# Mutations in an antibody Fv designed against a YmaF-like protein

Target, the YmaF-like protein of Fonticella tunisiensis: MICGHTHYYEGITSCEHGHVHGFAGFTSYAPDTPGHVHYIRGVTTYNNGHVHEYCFYTCPAVPLPGGGHTHLIKGKTAYAAGHIHRMKVYSSDEIM

Starting Fv (heavy chain H:, light chain L:, each numbered sequentially): VH: QVQLVQSGAEVKKPGSSVKVSCKASGGEFDLLYISWVRQAPGQGLEWMGGILLANQDPNYAQKFQGRVTITADESTSTAYMELSSLRSEDTAVYYCARQYIWDDDEEEEEDGQREIWGQGTTVTVSS VL: QSALTQPASVSASPGQSITISCTGTSSEVGYLFFVSWYQQHPGKAPKLLIFDVNQRDSGVSHRFSGSKSGNTASLTISGLQAEDEADYYCASLADGPEPVFGTGTKVTVL

A model of the two together, with the target as the first chain:
Amino acid sequence: MICGHTHYYEGITSCEHGHVHGFAGFTSYAPDTPGHVHYIRGVTTYNNGHVHEYCFYTCPAVPLPGGGHTHLIKGKTAYAAGHIHRMKVYSSDEIM
Amino acid sequence: QVQLVQSGAEVKKPGSSVKVSCKASGGEFDLLYISWVRQAPGQGLEWMGGILLANQDPNYAQKFQGRVTITADESTSTAYMELSSLRSEDTAVYYCARQYIWDDDEEEEEDGQREIWGQGTTVTVSS
Amino acid sequence: QSALTQPASVSASPGQSITISCTGTSSEVGYLFFVSWYQQHPGKAPKLLIFDVNQRDSGVSHRFSGSKSGNTASLTISGLQAEDEADYYCASLADGPEPVFGTGTKVTVL
């Protein structure tokens, strides 16, 4: 049995300098303990001539009605082309 | 302003263990990941391991697997690193650091320091 | 543990510019990801200078600049001053949040 779980996430960044980027991925695995978090890292879609790298932790688990949980993913991308974008989405329910 | 304050210098005999503490002061223990890095005299920085505080989830560099134990006590805002079976080669300065790879959002705190390092703890292993 | 390769030492006179390289030469390191640079004066803890390849931490002089091309990152110190005499380390993130440090470069101001 795999120890821990992961989440799927996807979204569109904030609009900065007239454009946005898409992002998607799976979080790190983590045990389902109260208040746990996951690590995310990735690279956005290529838009407007560049990409942005990102890495940060999710917010703590938020229970869902009917069971399971989600995480708010809120953070900034790395700088590229002189700017950053903001990311703010809720993850999927847990995936074993 | 959050600071990491480490326990004092230690002199140890070969074969014994050392436990170094790293306490956050001057603010909330808002760290997600605490790393332990050591530096032998005249040598470079060597990552030993770390702990994800929210999950109480340690991970270790392969070189130290089996000899190092990293823990944290959220109620006292203190992380610990214990190194066992000490040898003279373990003589070094041991640092704890909050690695801030998390860019928090809507605050103007982006101008603050992204990493905070403890002052270091000298551990000397001699017979 | 793998390490990133840096020159052992670099020296120059005040006012000159130097560049320190940082290369992922081990198959274990792979591509550089979220490159950082640290300055360490004798007896002091390391201090973060550059994060995310080329972003200066708060309060860091504009004389310090970073770049990356392929599997090599560089730190450039322009207008070298006596206070820049220190050890410098690069770092890259591994698969998780943990750093992989470079071998270190001693900068001497002549």

All structures and outcomes here were computed, and none was confirmed by experiment.

## Candidate 1: H:L52G

H:L52, in CDR-H2, packed against target V37 and Y57. Replacing it with glycine gave a large predicted loss relative to the starting design, and no reliable pose emerged. Removing the side chain probably left this hydrophobic patch uncovered.

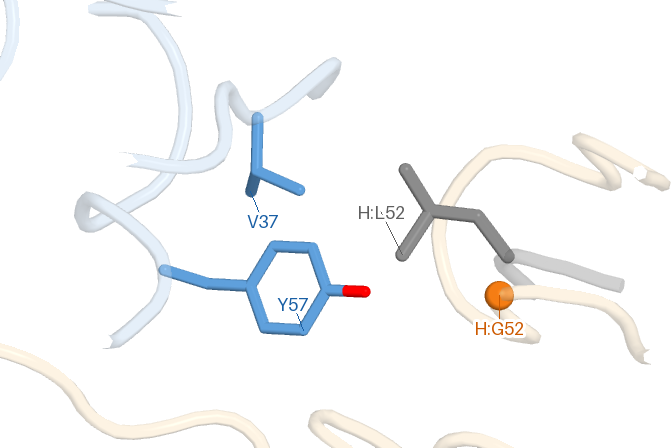
H:L52G overlaid on the earlier pose near target V37 and Y57, with the old side chain gray, the new orange and target residues blue. Here and below, any dashes link polar atoms that lie close in one sampled model; the discussion ignores those that don't recur across predictions.

## Candidate 2: L:L93A/L:G96N

Both CDR-L3 residues grazed target Y39 and R41, and L:L93 also brushed C55. The pair ranked far lower, and its placement was uncertain. Lost leucine bulk or lost glycine flexibility could have been responsible.

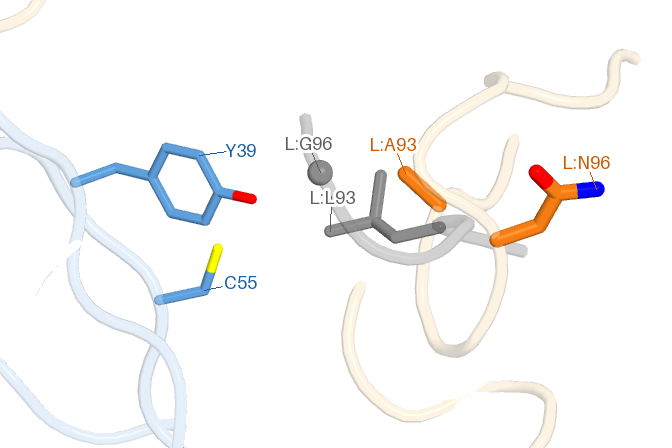
L:L93A/L:G96N near target Y39 and C55.

## Candidate 3: H:D103I/L:F33L

H:D103, in CDR-H3, lay against target K76, while L:F33, in CDR-L1, covered target R41, E53 and C55. Together the mutations were predicted to weaken binding. Without a dependable pose, removing a charge beside lysine could not be separated from removing the aromatic ring.

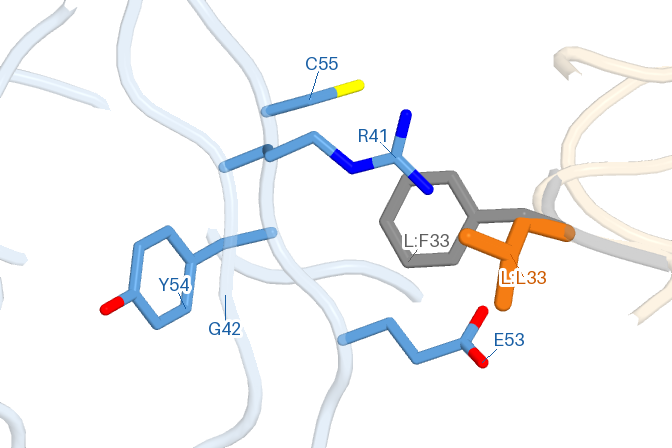
L:F33L overlaid on the earlier pose near target R41, E53 and C55.

## Candidate 4: L:P99V

L:P99, in CDR-L3, had no lasting contact with the target. Valine there produced a large predicted loss and no clear docking position. Contacts did not explain this, although the proline may have held the loop in shape.

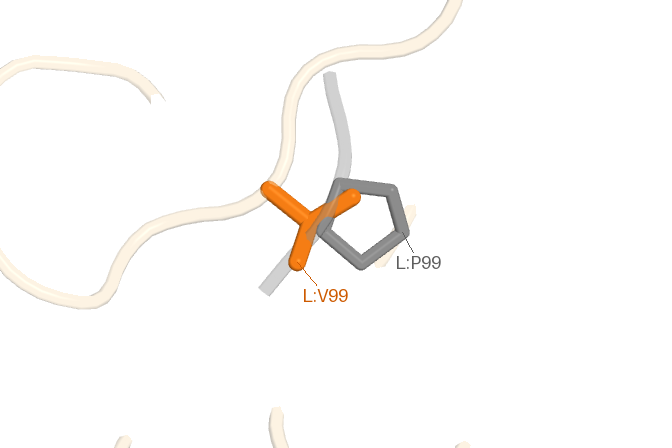
L:P99V, with no target residue close enough to show.

## Candidate 5: H:D105E/L:P97A

H:D105, in CDR-H3, touched target K74, and L:P97, in CDR-L3, rested on target Y39 and Y57. This candidate ranked far lower and could not be placed reliably. Glutamate preserved the charge, whereas alanine removed a rigid ring from two tyrosines, making L:P97A the likelier cause.

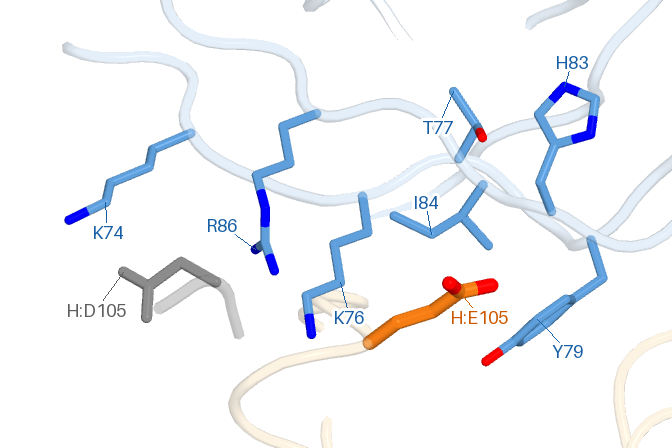
H:D105E overlaid on the earlier pose near target K74 and K76.

## Candidate 6: H:E106D/L:F34M

H:E106, in CDR-H3, formed a salt bridge with target K74. L:F34, in CDR-L1, packed against target E53, Y54, C55 and A78. The combination brought a predicted gain and became the current lead.

H:D106 made no persistent contact. L:M34 retained packing with E53, Y54 and C55 and added a backbone hydrogen bond to E53, while L:G96 gained one to target R41. Flexible methionine may have let the light chain settle against these strands, though neither mutation was tested alone.

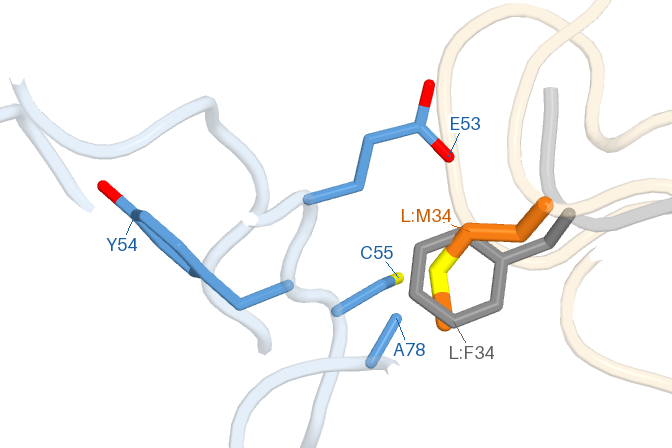
L:F34M near target E53, Y54, C55 and A78.

## Candidate 7: L:P97V

In the current lead, L:P97 sat against target Y39. Valine was predicted to weaken binding greatly, and the pose became uncertain. Since valine is nonpolar and similar in size, proline's ring shape or backbone restraint probably mattered.

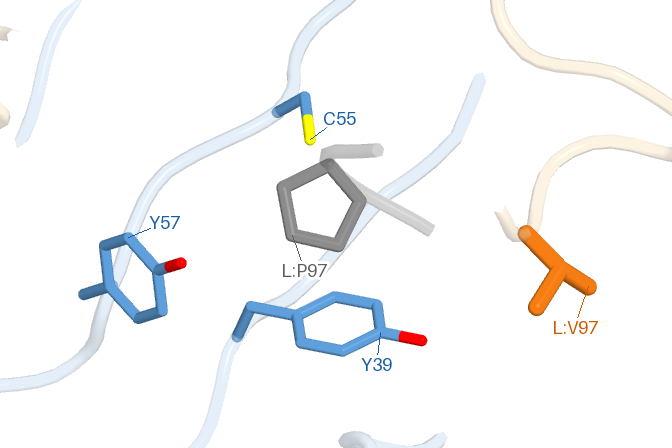
L:P97V overlaid on the earlier pose near target Y39, C55 and Y57.

## Candidate 8: H:A54D/L:D52S

H:A54, in CDR-H2, lightly touched target G35 and V37, and L:D52, in CDR-L2, packed against target A78. A large predicted loss followed, with no trustworthy pose. A charge beside nonpolar V37 may have been costly, as may the smaller side chain at A78.

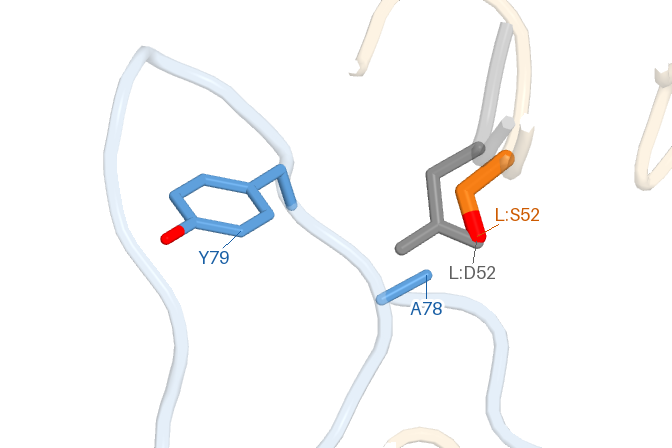
L:D52S overlaid on the earlier pose near target A78 and Y79.

## Candidate 9: H:D57Q

H:D57, in CDR-H2, only brushed target P31. The glutamine variant ranked higher and was carried forward as the current lead.

H:Q57 grazed target T33 and H36. L:F33 gained packing with target Y54 and L:P97 with target Y57, while H:N55 lost its contact with H36 and its hydrogen bond to the V37 backbone. A longer, neutral side chain may have eased a small repositioning, but its own faint contacts did not explain the gain.

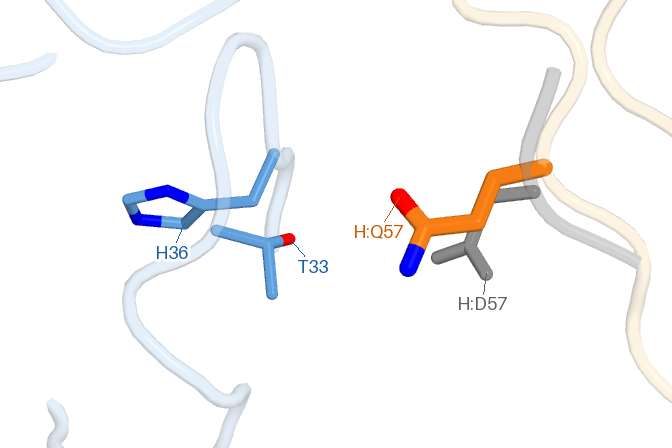
H:D57Q near target T33 and H36, with the previous binder overlaid on the new pose.

## Candidate 10: H:L52I/L:F33L

H:L52 contacted target Y57, and L:F33 spanned target R41, G42, E53 and Y54. The result was a predicted loss.

H:I52 still met Y57, but L:L33 reached only R41 and E53, and L:G96 lost its backbone hydrogen bond to R41. This came despite new contacts from H:Q57 to target V37, H:N59 to Y57 (a hydrogen bond) and H:D105 to K74 (a salt bridge). Leucine's narrower coverage was a plausible cause, consistent with candidate 3, although L:F33L was never isolated.

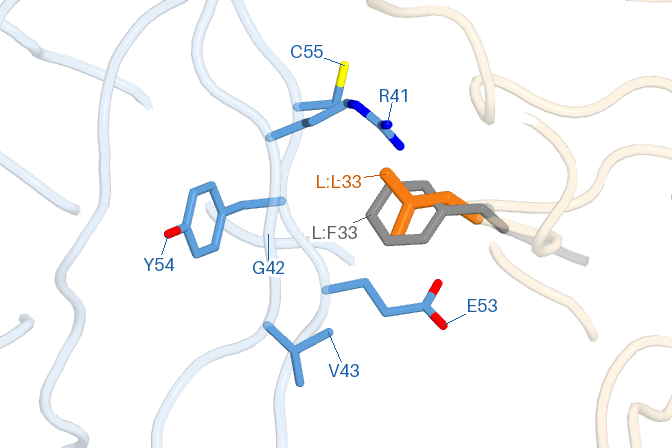
L:F33L near target R41, G42, E53 and Y54.

## Candidate 11: H:N55S/H:D103Y

H:N55, in CDR-H2, skimmed target G35, H36 and V37, while H:D103 no longer had a stable contact. The pair was predicted to strengthen binding and became the current lead.

H:S55 packed against V37 and H:N59 hydrogen-bonded to target Y57, although H:I101 lost its packing on that tyrosine. H:Y103 made no lasting contact. The smaller serine may have fitted the target loop more closely, but an indirect contribution from H:Y103 remained possible.

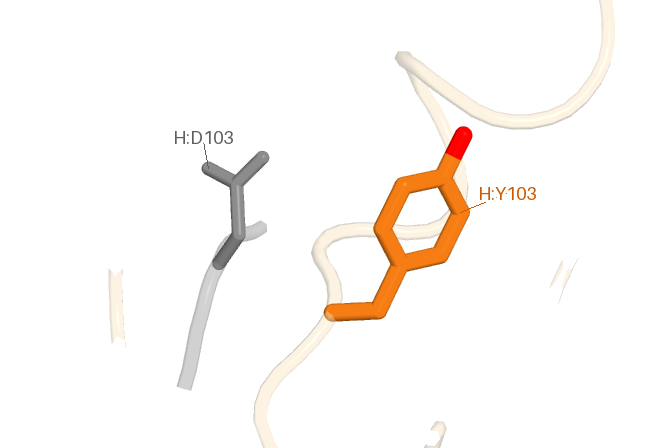
H:D103Y, with the previous binder overlaid on the new pose and no target residue close enough to show.

## Candidate 12: H:W102F

H:W102, in CDR-H3, had no consistent target contact in the current lead. Phenylalanine left the ranking essentially unchanged and was not retained. It packed against target Y57, perhaps adding little because other binder residues already surrounded that ring.

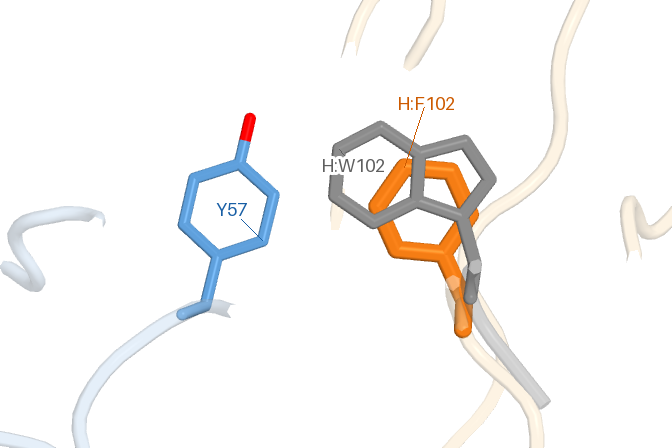
H:W102F near target Y57.

## Candidate 13: L:L32K

L:L32, in CDR-L1, made glancing contact with target E53. With lysine, the design ranked far lower and lacked a reliable pose. Lysine might have paired with E53, but repulsion from nearby target R41 or disturbed loop packing could have outweighed any attraction.

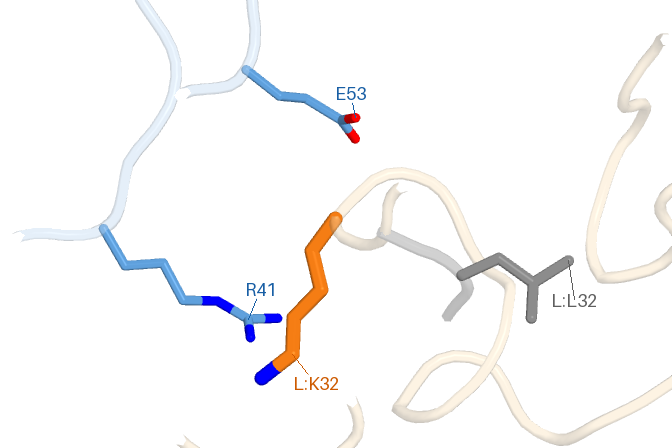
L:L32K overlaid on the earlier pose near target R41 and E53.

## Candidate 14: H:W102F/L:P97A

H:W102 made no steady contact, whereas L:P97 packed against target Y39 and Y57. The predicted loss was large, and the binder could not be positioned with confidence. Because H:W102F alone had been neutral, the loss pointed to removal of the proline.

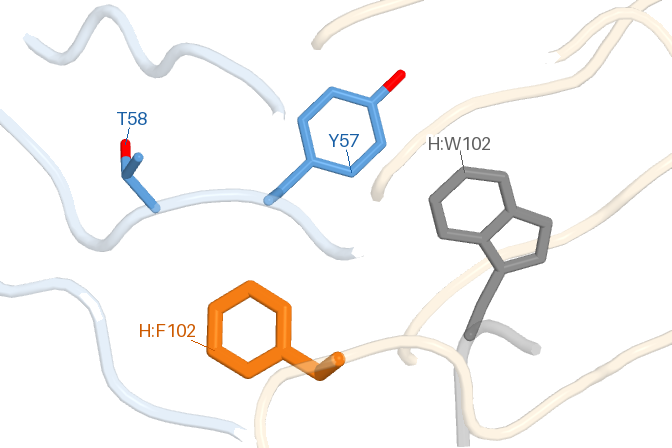
H:W102F overlaid on the earlier pose near target Y57 and T58.

## Candidate 15: L:F33Q

L:F33 lay across target R41, G42, E53 and Y54. Glutamine was predicted to weaken binding sharply.

L:Q33 hydrogen-bonded to R41 and touched E53, and L:D95 gained a backbone hydrogen bond to R41, but packing with G42 and Y54 disappeared. As with leucine, the broad, flat ring seemed hard to replace, even with added polar bonds.

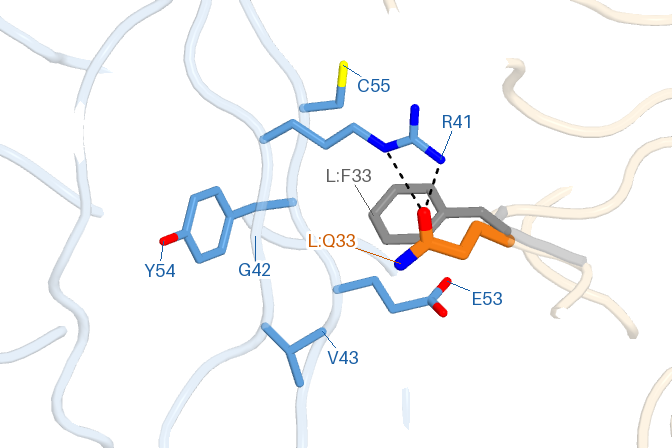
L:F33Q near target R41, G42, E53 and Y54.

## Candidate 16: L:P97Y

L:P97, which contacted target Y39 and Y57, was changed to tyrosine. The candidate ranked far lower, with no well-defined pose. Smaller, similar-sized and larger replacements had now all accompanied predicted losses, suggesting a need for proline's particular geometry.

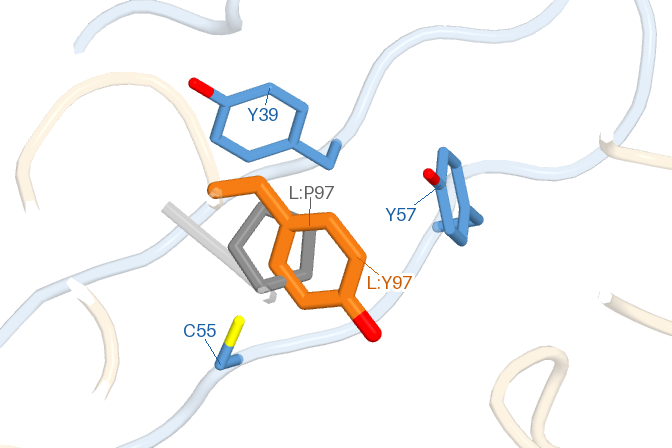
L:P97Y near target Y39, C55 and Y57.

## Candidate 17: L:L93D

L:L93 packed against target C55. Aspartate caused a large predicted loss and left the docking unresolved. It probably put a charge where nonpolar bulk was needed, a reading that also fitted the alanine in candidate 2.

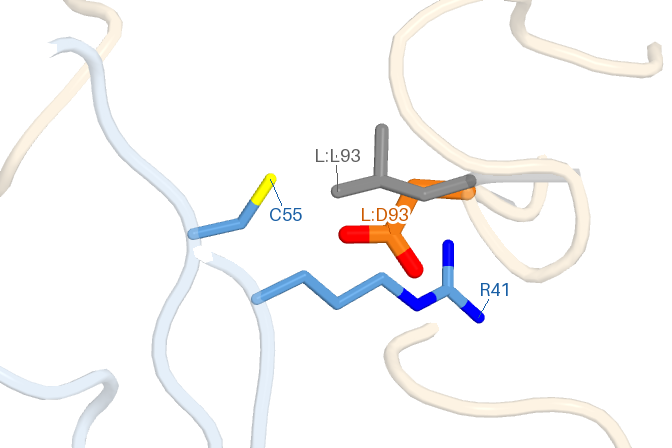
L:L93D overlaid on the earlier pose near target R41 and C55.

## Candidate 18: H:W102F/H:D105E

Neither CDR-H3 residue held a persistent target contact in the current lead. The double mutant ranked about level with it and was not adopted.

H:F102 met target Y57 and H:E105 reached K74, while packing on V37 passed from H:S55 to H:L52. These added CDR-H3 contacts apparently contributed little. Tolerance of H:D105E here further implicated L:P97A in candidate 5.

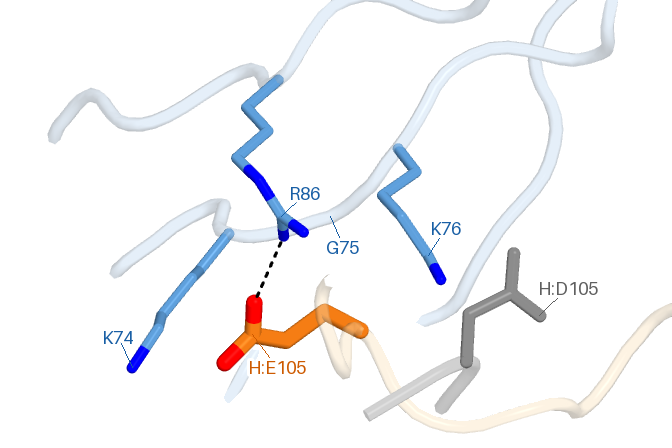
H:D105E near target K74 and K76, with the previous binder overlaid on the new pose.

## Final design

Candidate 11 was the best overall, carrying H:N55S/H:D57Q/H:D103Y/H:E106D/L:F34M. It ranked far higher than the starting design, and its predicted interface was moderately confident.

Final sequence: VH: QVQLVQSGAEVKKPGSSVKVSCKASGGEFDLLYISWVRQAPGQGLEWMGGILLASQQPNYAQKFQGRVTITADESTSTAYMELSSLRSEDTAVYYCARQYIWYDDDEEEEDGQREIWGQGTTVTVSS VL: QSALTQPASVSASPGQSITISCTGTSSEVGYLFMVSWYQQHPGKAPKLLIFDVNQRDSGVSHRFSGSKSGNTASLTISGLQAEDEADYYCASLADGPEPVFGTGTKVTVL

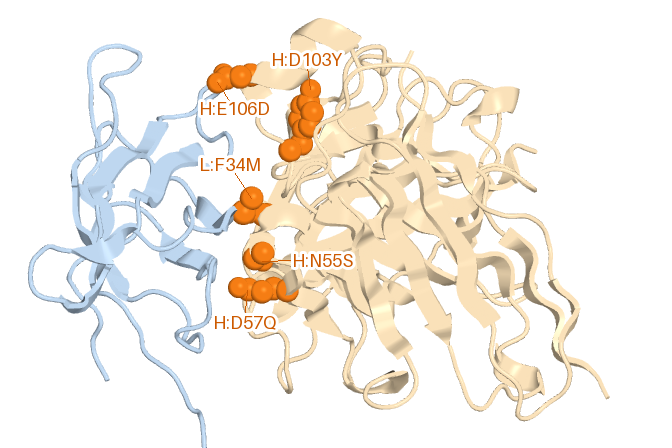
The final complex, with the target pale blue, the binder pale orange and side chains differing from the start as orange spheres.

## What the predictions favor against this target

The predictions favored close light-chain packing across the target strands bearing Y39, R41 and E53 to Y57. This called for a flat aromatic ring at L:33, nonpolar bulk at L:93 against C55, and proline at L:97 against Y39 and Y57. Methionine at L:34 was part of a favorable pair. Backbone hydrogen bonds from L:M34 to E53 and from L:A94 and L:G96 to R41 accompanied this packing. L:K68 formed a salt bridge with E53, and L:F51, L:D52 and L:Q55 covered the target loop at A78 and Y79.

On the heavy chain, target Y57 was met by H:Y33, a hydrophobic side chain at H:52 and a hydrogen bond from H:N59. Neutral polar residues appeared to suit the target's V37 loop, where H:S55 packed and H:Q57 hydrogen-bonded to the backbone in the final model.

The predictions argued against replacing L:P97 or L:P99, stripping the side chain from H:52, trading the L:F33 ring for hydrogen bonds, or introducing lysine at L:32 or aspartate at L:93. Extra CDR-H3 contacts with target K74 or Y57 brought no evident predicted benefit.